# Nanobody Mutations against a DUF6471 Domain-Containing Protein

The target site poses a mixed chemical problem. A helix presents acidic side chains, the loop after it offers mostly backbone and small polar groups, and a nonpolar patch lies alongside. A binder has to satisfy charge, hydrogen bonding and greasy contact within one small footprint. The target is a DUF6471 domain-containing protein from Alphaproteobacteria, and the sequence shown may be only one of its domains. The binder is a nanobody. Every structure and outcome described here is computed by a structure prediction model, and none has been tested at the bench.

Target sequence: MAIVSDMVTIVTMEDAMSDLSKWEGQAKALLKSELKRRGVTYGQLVEKLETVGVSESEPNVRNKLSRGKFTAAFMMACLEAIDARELRL

Starting nanobody sequence: QVQLQESGGGSVQAGGSLKLSCAASGRTFSKYIIGWFRQAPGQDREFVATITKRGVTHYADSVKGRFTISRDNAKNTGYLQMNSLKPEDTAVYYCAAASSGFLYDEDSYDYWGQGTQVTVSS

Backbone model:
């Protein structure tokens, strides 16, 4: 009884986290692929972000892109900074 | 913690010039973005100019071509050269410092000076 309840809870929590992680994974993959296509390193991205009025450290940019939890505003700023005019979803 | 002190405010006639200074103490100045904001009576505080750690500058459209932001890291001081001043530039001018963020957004700036009054008369 308790084992069955714990197993159901674990599966439900993993499913919920997997759903959120899917979208976070897609967001970071999209932004990383645009950087890769253009040969832009994270250090270069930091420099380019300053031209559009955003200041970040390279460690913080690396952390945001690793997690995929960055804001839509940050993603838009990155895309503007690297001159990305189209996204393929 | 960094402390900021503005100076150089005052009264000038329209078309005149002023140079504001922002002296920093306490922490390494070169690690901060420096911004200038202003607030006229009855108005929201608005962005004027910013200079990044690497010296990249941004300006509000209303001051482009007339104002120049600069910094001297050896003197721990930021500057705002204001030329061709207009009565609409009358405001309290604030210096602010940030380590990161969206540089037009006052919420990105963690440290603020007390402000210096600039009055431009017709």
């Amino acid at each position: 009884m308790a084992i069955v309840s714990d197993m159901v809870t674990i599966v439900t929590m993993e499913d919920a986290m997997s759903d959120l992680s899917k979208w976070e994974g897609q967001a970071k993959a999209l932004l990383k692929s645009e950087l890769k296509r253009r040969g832009v390193t994270y250090g270069q991205l930091v420099e380019k972000l300053e031209t559009v009025g955003v200041s970040e450290s390279e460690p913080n940019v690396r952390n945001k892109l690793s997690r995929g939890k960055f804001t839509a505003a940050f993603m838009m700023a990155c895309l503007e900074a690297i001159d990305a005019r189209e996204l393929r979803l | 913690q960094v402390q900021l002190q503005e100076s150089g405010g005052g009264s000038v006639q329209a078309g005149g010039s002023l140079k504001l200074s922002c002296a920093a103490s306490g922490r390494t100045f070169s690690k901060y973005i420096i911004g200038w904001f202003r607030q006229a009576p009855g108005q929201d505080r608005e962005f004027v100019a910013t200079i990044t750690k690497r010296g990249v500058t941004h300006y509000a459209d209303s001051v482009k071509g007339r104002f120049t932001i600069s910094r001297d890291n050896a003197k721990n001081t930021g500057y705002l050269q204001m030329n061709s001043l207009k009565p609409e530039d009358t405001a309290v001018y604030y210096c602010a410092a940030a380590s990161s963020g969206f540089l037009y957004d006052e919420d990105s700036y963690d440290y603020w000076g007390q402000g210096t009054q600039v009055t431009v008369s017709s």

Residues are numbered sequentially along each chain, not by an antibody scheme. On the target, E47 and E50 supply the acidic helix face, G53 to S57 form the loop, and A73, F74 and A77 belong to the nonpolar patch. Each variant below is compared with the template, the best design so far, which at first is the starting nanobody.

## T52K/H58R

Mutant T52K/H58R; predicted target binding is strongly diminished, and the template stands. Both positions are in CDR2. In the template, T52 hydrogen-bonds to target E50 and rests against it, while the H58 side chain hydrogen-bonds to the backbone of E50 and G53 and touches T51, V52 and G53. The variant has no clearly predicted placement. Added positive charge near E50 evidently does not suffice; the longer side chains may fit poorly, though the pair cannot be separated.

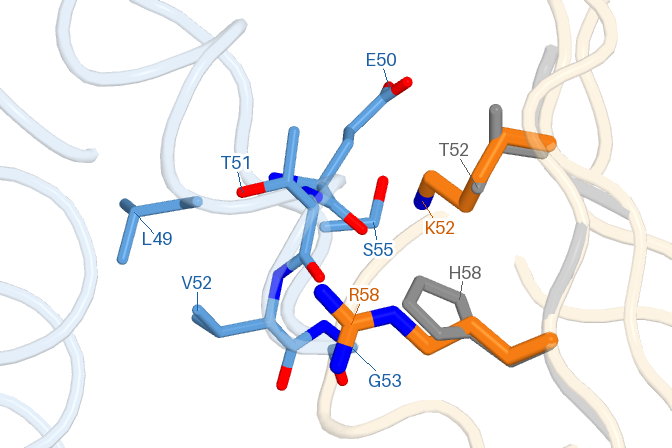
T52K and H58R laid onto the earlier design's pose, with old side chains in gray, new ones in orange and target residues including E50, T51 and G53 in blue. The close-ups each come from a single predicted structure, whose polar contacts are dashed; the text goes by what most predictions agree on, which may be fewer bonds.

## F102Y/L103F

F102Y/L103F, when placed in the template, shifts predicted binding to the target sharply in the unfavorable direction, so the template is kept. In CDR3, F102 sits against target V54, A73 and F74, and L103 pairs backbone to backbone with G53 while touching G53 and S55. The model no longer finds a dependable arrangement for either residue. One possible reason is the polar hydroxyl that tyrosine brings to a nonpolar contact, but the change at L103 may contribute just as much.

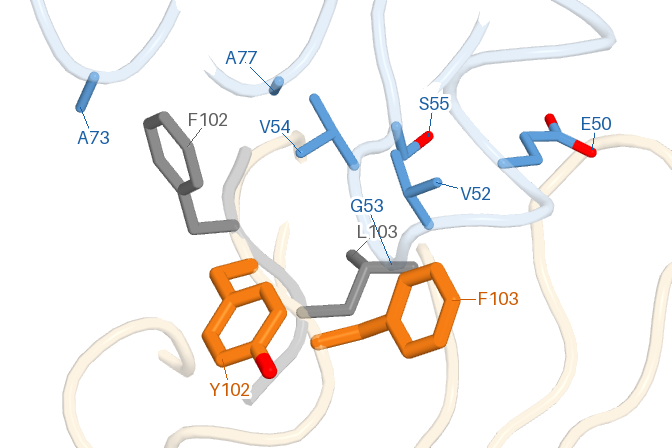
F102Y and L103F near target residues V54, S55 and A73.

## G101Y

Per the model, G101Y probably lowers affinity for the target by a large margin, and the template is unchanged. G101, in CDR3, has no side chain and forms a backbone-to-backbone hydrogen bond with target S55. With tyrosine there, the interface is no longer predicted with any certainty. The likely problem is bulk: a large ring is introduced where the template has only a hydrogen atom.

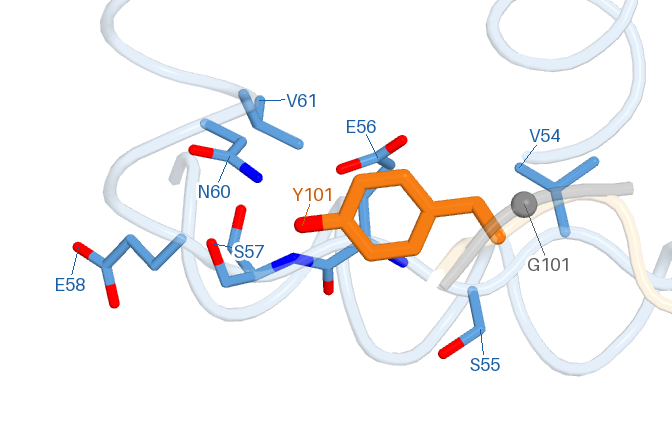
G101Y laid onto the earlier design's pose, near target residues S55, E56 and N60.

## G101A

Mutant G101A; predicted target binding is diminished, plainly but less severely than with tyrosine, and the template remains. The backbone hydrogen bond between position 101 and target S55 survives. The visible loss is elsewhere, where binder H58 gives up its packing on V52 and G53. Even one methyl group may therefore be enough to disturb how the nanobody settles, although the contacts do not show how the two sites are linked.

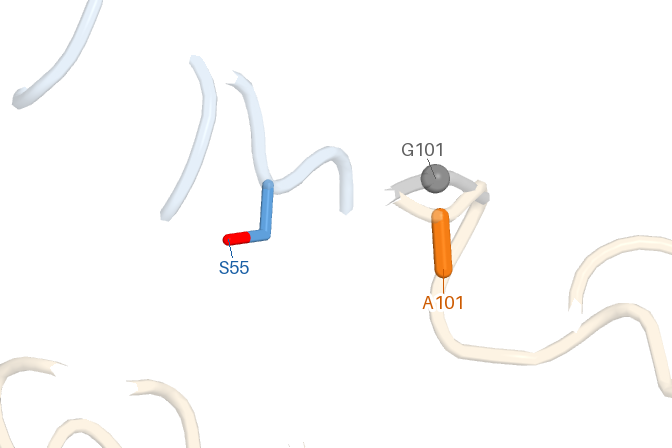
G101A beside target residue S55.

## G101L

G101L, when placed in the template, is predicted to shift binding to the target far in the unfavorable direction, and the template is retained. The starting contact is again the backbone pairing of G101 with target S55. Leucine leaves no well-defined interface in the model. Its nonpolar character does not compensate, which fits the inference that size is the difficulty at this position.

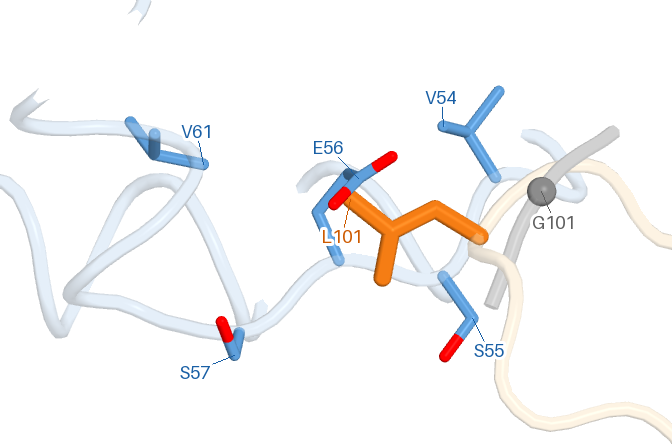
G101L laid onto the earlier design's pose, near target residues V54, S55 and V61.

## T52Q/G101A

Per the model, T52Q/G101A probably lowers affinity for the target greatly, leaving the template in place. T52 contributes its hydrogen bond and packing to target E50, and G101 its backbone bond to S55; neither contact can be read reliably in the variant. G101A alone is predicted to be less damaging than this pair, so T52Q probably adds a cost of its own. Glutamine can still hydrogen-bond, but it is longer than threonine and may not fit as well beside E50.

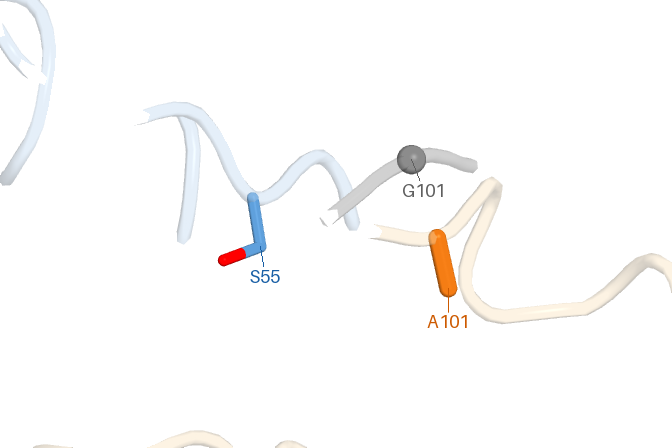
G101A from the double variant, laid onto the earlier design's pose beside target residue S55.

## Y104F

Mutant Y104F; predicted target binding is enhanced, and this variant becomes the template. Y104, in CDR3, only grazes target V52 and G53. Phenylalanine makes a firmer contact with G53. The mutation removes a hydroxyl and keeps the ring, so a less polar surface may simply suit this spot better.

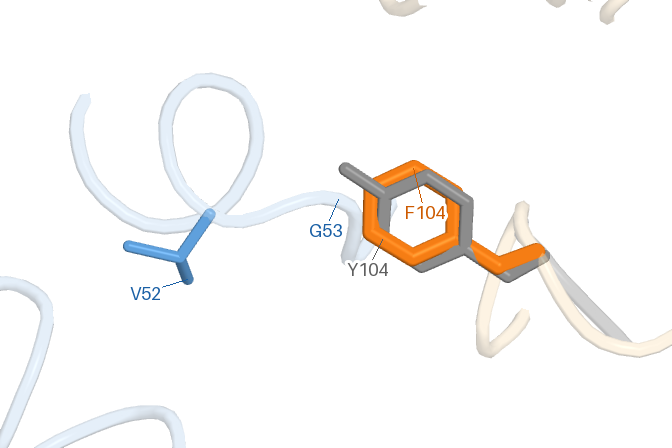
Y104F near target residues V52 and G53.

## S99K

S99K, when placed in the template, leaves predicted binding to the target about where it was, so the mutation is not carried forward. S99, in CDR3, lies at the margin of the interface with a marginal contact to target S55, and lysine does no more. The added positive charge finds no acidic partner among the predicted contacts, which probably explains the neutral result.

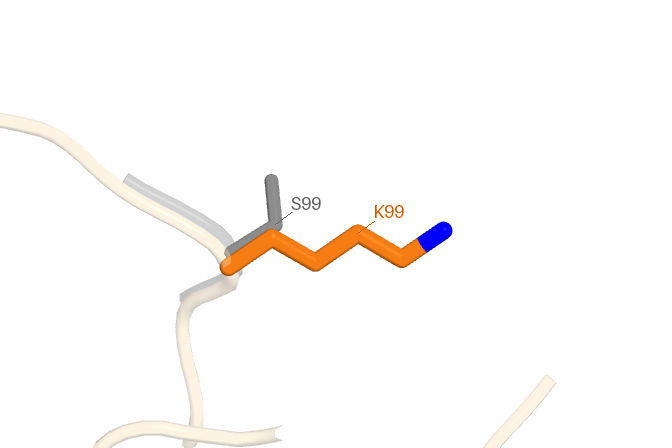
S99K, with no target residue close enough to be drawn.

## T52R/S100M

Per the model, T52R/S100M probably lowers affinity for the target by a large margin, and the template stays. T52 holds its hydrogen bond and packing with target E50, while S100, in CDR3, lightly touches S55 and E56. Both sets of contacts become uncertain. Arginine could in principle pair with E50, so charge alone does not predict this result. Either the larger side chain at 52 or the nonpolar methionine near E56 could be at fault.

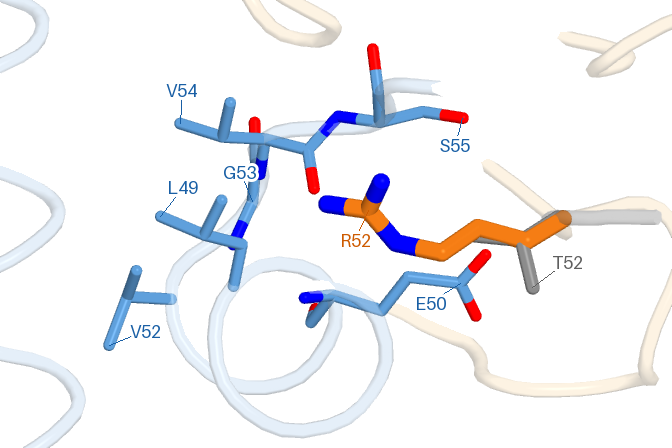
T52R laid onto the earlier design's pose, near target residues E50, G53 and S55.

## R54S

Mutant R54S; predicted target binding is essentially preserved, and the template is kept. R54, in CDR2, packs on target E50 and forms a salt bridge with it. Serine gives up the charge pairing but hydrogen-bonds to the same glutamate. That replacement contact may offset the loss, which suggests that E50 can be served by a small polar group here as well as by a positive one.

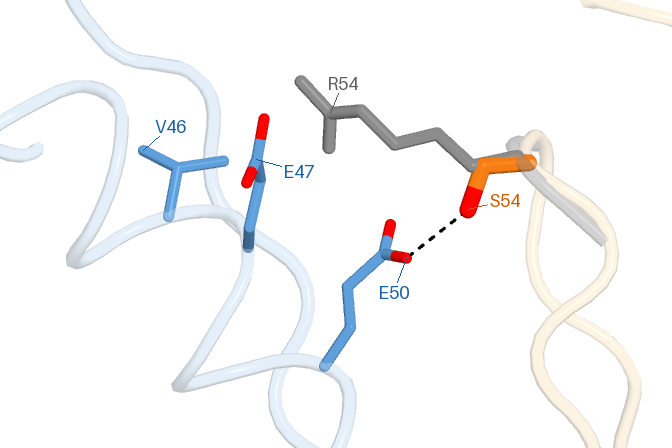
R54S near target residues V46, E47 and E50.

## F102H

F102H, when placed in the template, is predicted to shift binding to the target strongly in the unfavorable direction, and the template does not change. F102 packs on target V54 and A73. With histidine, the binding arrangement becomes unclear. Histidine is aromatic but more polar than phenylalanine, so an aromatic ring alone appears insufficient against these nonpolar neighbors.

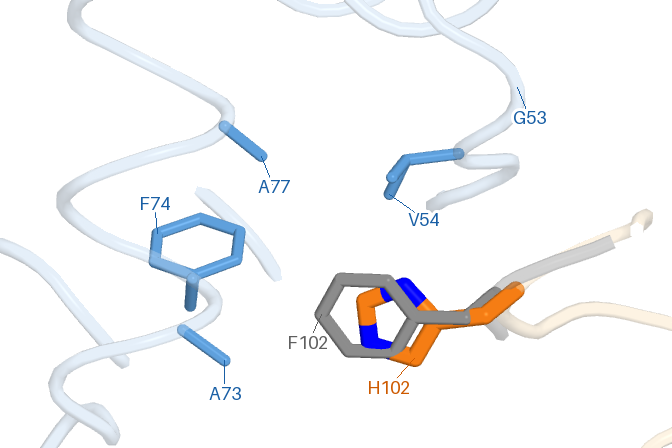
F102H near target residues V54, A73, F74 and A77.

## V56S/G101I

Per the model, V56S/G101I probably lowers affinity for the target severely, and the template holds. V56, in CDR2, packs on target E50, and G101 keeps its backbone bond to S55. Neither interaction is reliably placed in the variant. Isoleucine again puts bulk at position 101, a likely source of trouble, while the share due to V56S cannot be isolated.

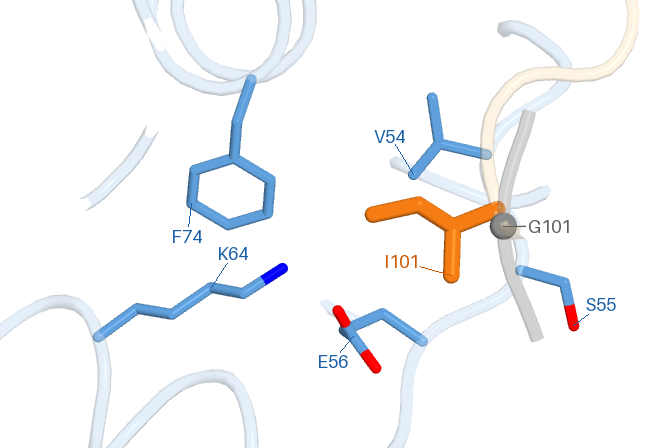
G101I near target residues V54, S55, E56 and F74.

## I33A/V56Y

Mutant I33A/V56Y; predicted target binding is enhanced, and the pair enters the template. I33, in CDR1, packs on target S55, whereas A33 has no lasting contact. V56 touches only E50, but Y56 hydrogen-bonds to E47 and packs on E47, E50 and T51. Elsewhere, K53 gains a hydrogen bond to the backbone of E56, the R54 backbone gains one to E50, and H58 hydrogen-bonds to the backbone of G53. Tyrosine's ring and hydroxyl plausibly help, but the benefit belongs to the pair.

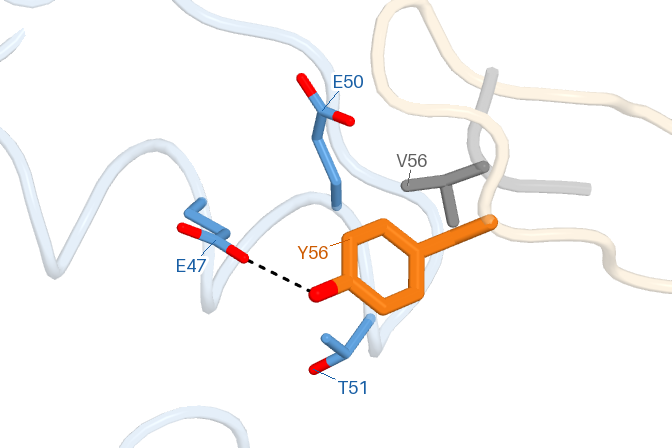
V56Y near target residues E47, E50 and T51.

## G101S/L103I

G101S/L103I, when placed in the template, is predicted to shift binding to the target far in the unfavorable direction, and the template is retained. G101 and L103 form backbone pairings with target S55 and G53, and L103 also packs on both residues. The model loses a clear view of these contacts. Serine is small and polar yet still adds a side chain at 101, which may matter; the effect of L103I is not separable.

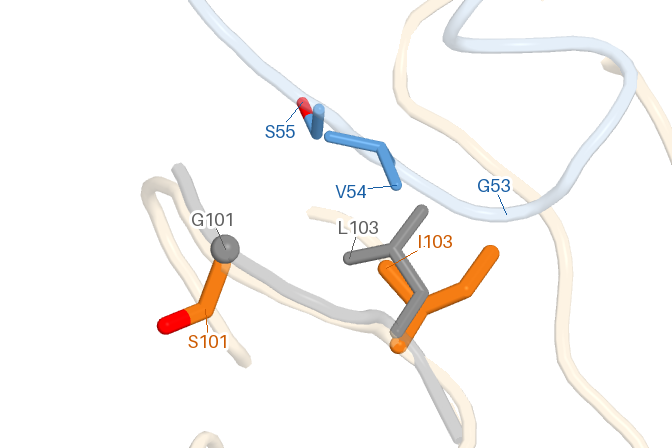
G101S and L103I near target residues G53, V54 and S55.

## S99K in the Updated Template

Per the model, S99K probably does not alter affinity for the target appreciably in this background either, and the template stays as it is. Position 99 now makes a backbone hydrogen bond to target S55, and lysine retains it. Because that bond comes from the backbone, changing the side chain may matter little.

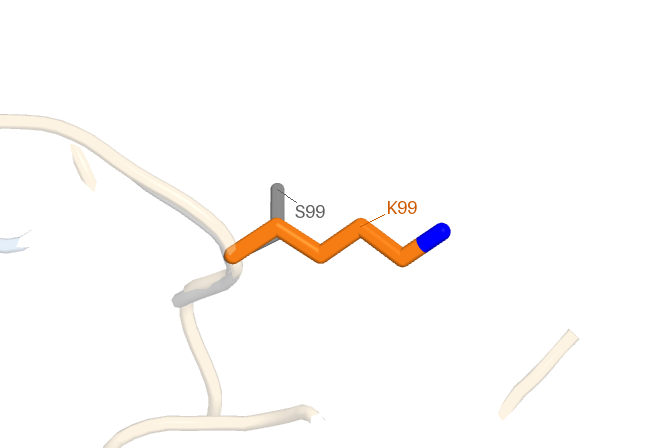
S99K in the updated template, with no target residue close enough to be drawn.

## A98V

Mutant A98V; predicted target binding is enhanced, and the mutation is carried forward. Position 98, in CDR3, has no lasting target contact before or after the change. The gains appear nearby: S100 hydrogen-bonds to target E56, and L103 adds packing on V54. The larger nonpolar side chain may favor a helpful loop arrangement, but the contacts do not establish this.

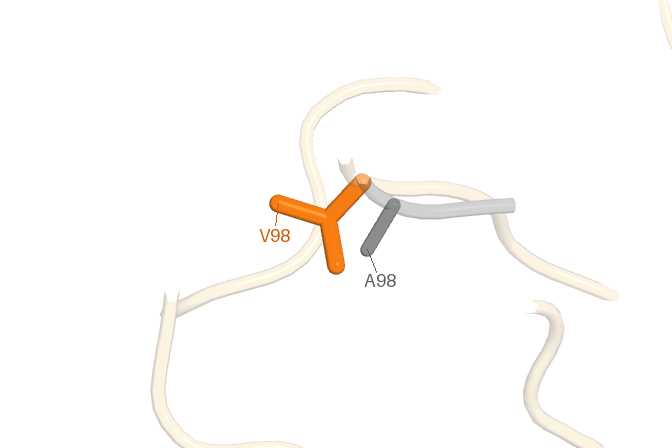
A98V, with no target residue close enough to be drawn.

## T52S/H58Y

T52S/H58Y, when placed in the template, is predicted to shift binding to the target strongly in the unfavorable direction, so the template is kept. S52 retains the hydrogen bond and packing with target E50. Y58 hydrogen-bonds to the backbone of E50 and T51, but the packing on V52 is gone. Y56 also loses E47, and F104 loses G53. The larger tyrosine at 58 may disturb its neighbors, although the pair leaves the cause unresolved.

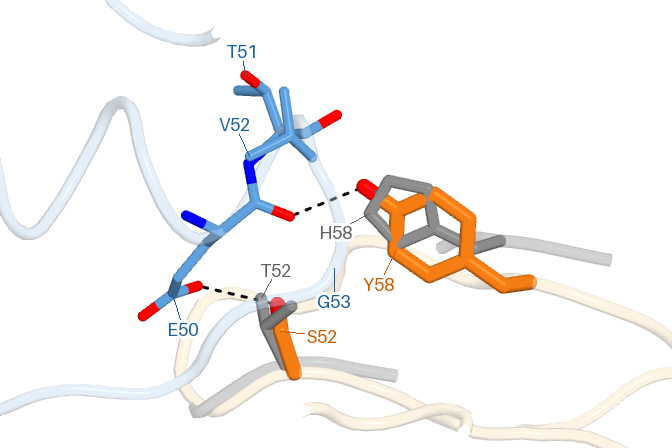
T52S and H58Y near target residues E50, T51, V52 and G53.

## The Final Design

The best design overall is the template carrying I33A, V56Y, A98V and Y104F. It is predicted to be far better than the starting nanobody.

Final nanobody sequence: QVQLQESGGGSVQAGGSLKLSCAASGRTFSKYAIGWFRQAPGQDREFVATITKRGYTHYADSVKGRFTISRDNAKNTGYLQMNSLKPEDTAVYYCAAVSSGFLFDEDSYDYWGQGTQVTVSS

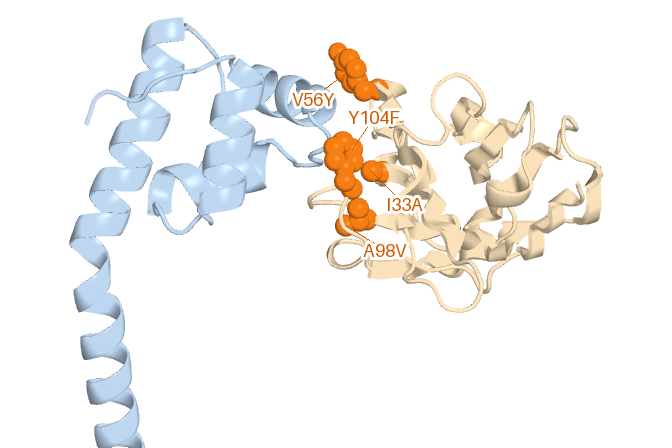
The whole final complex, with the target in pale blue, the binder in pale orange and the side chains that differ from the start as orange spheres.

## What This Target Wants from a Binder

The predictions favor a CDR2 that meets the acidic helix with compact, polar contacts. T52 and H58 are best kept: every replacement tried is predicted to be much worse, though always in combination with another mutation. Added positive charge at 52 is no remedy. At 56, tyrosine reaches both E47 and E50, but its benefit was seen only together with I33A. Position 54 tolerates either arginine or serine facing E50.

In CDR3, the predictions favor glycine at 101, since every side chain tried there accompanies a loss, including alanine, tyrosine and leucine on their own. Position 102 needs a nonpolar aromatic ring against V54, A73 and F74; histidine is predicted to fail alone, and tyrosine fails alongside L103F. Leucine at 103 is the safer choice, though its replacements were tested only in pairs. Phenylalanine suits 104 next to G53, and valine at 98 helps without touching the target. Position 99 is permissive. The main things to avoid are bulk at 101, polarity at 102 and the assumption that more positive charge will always win over the glutamates.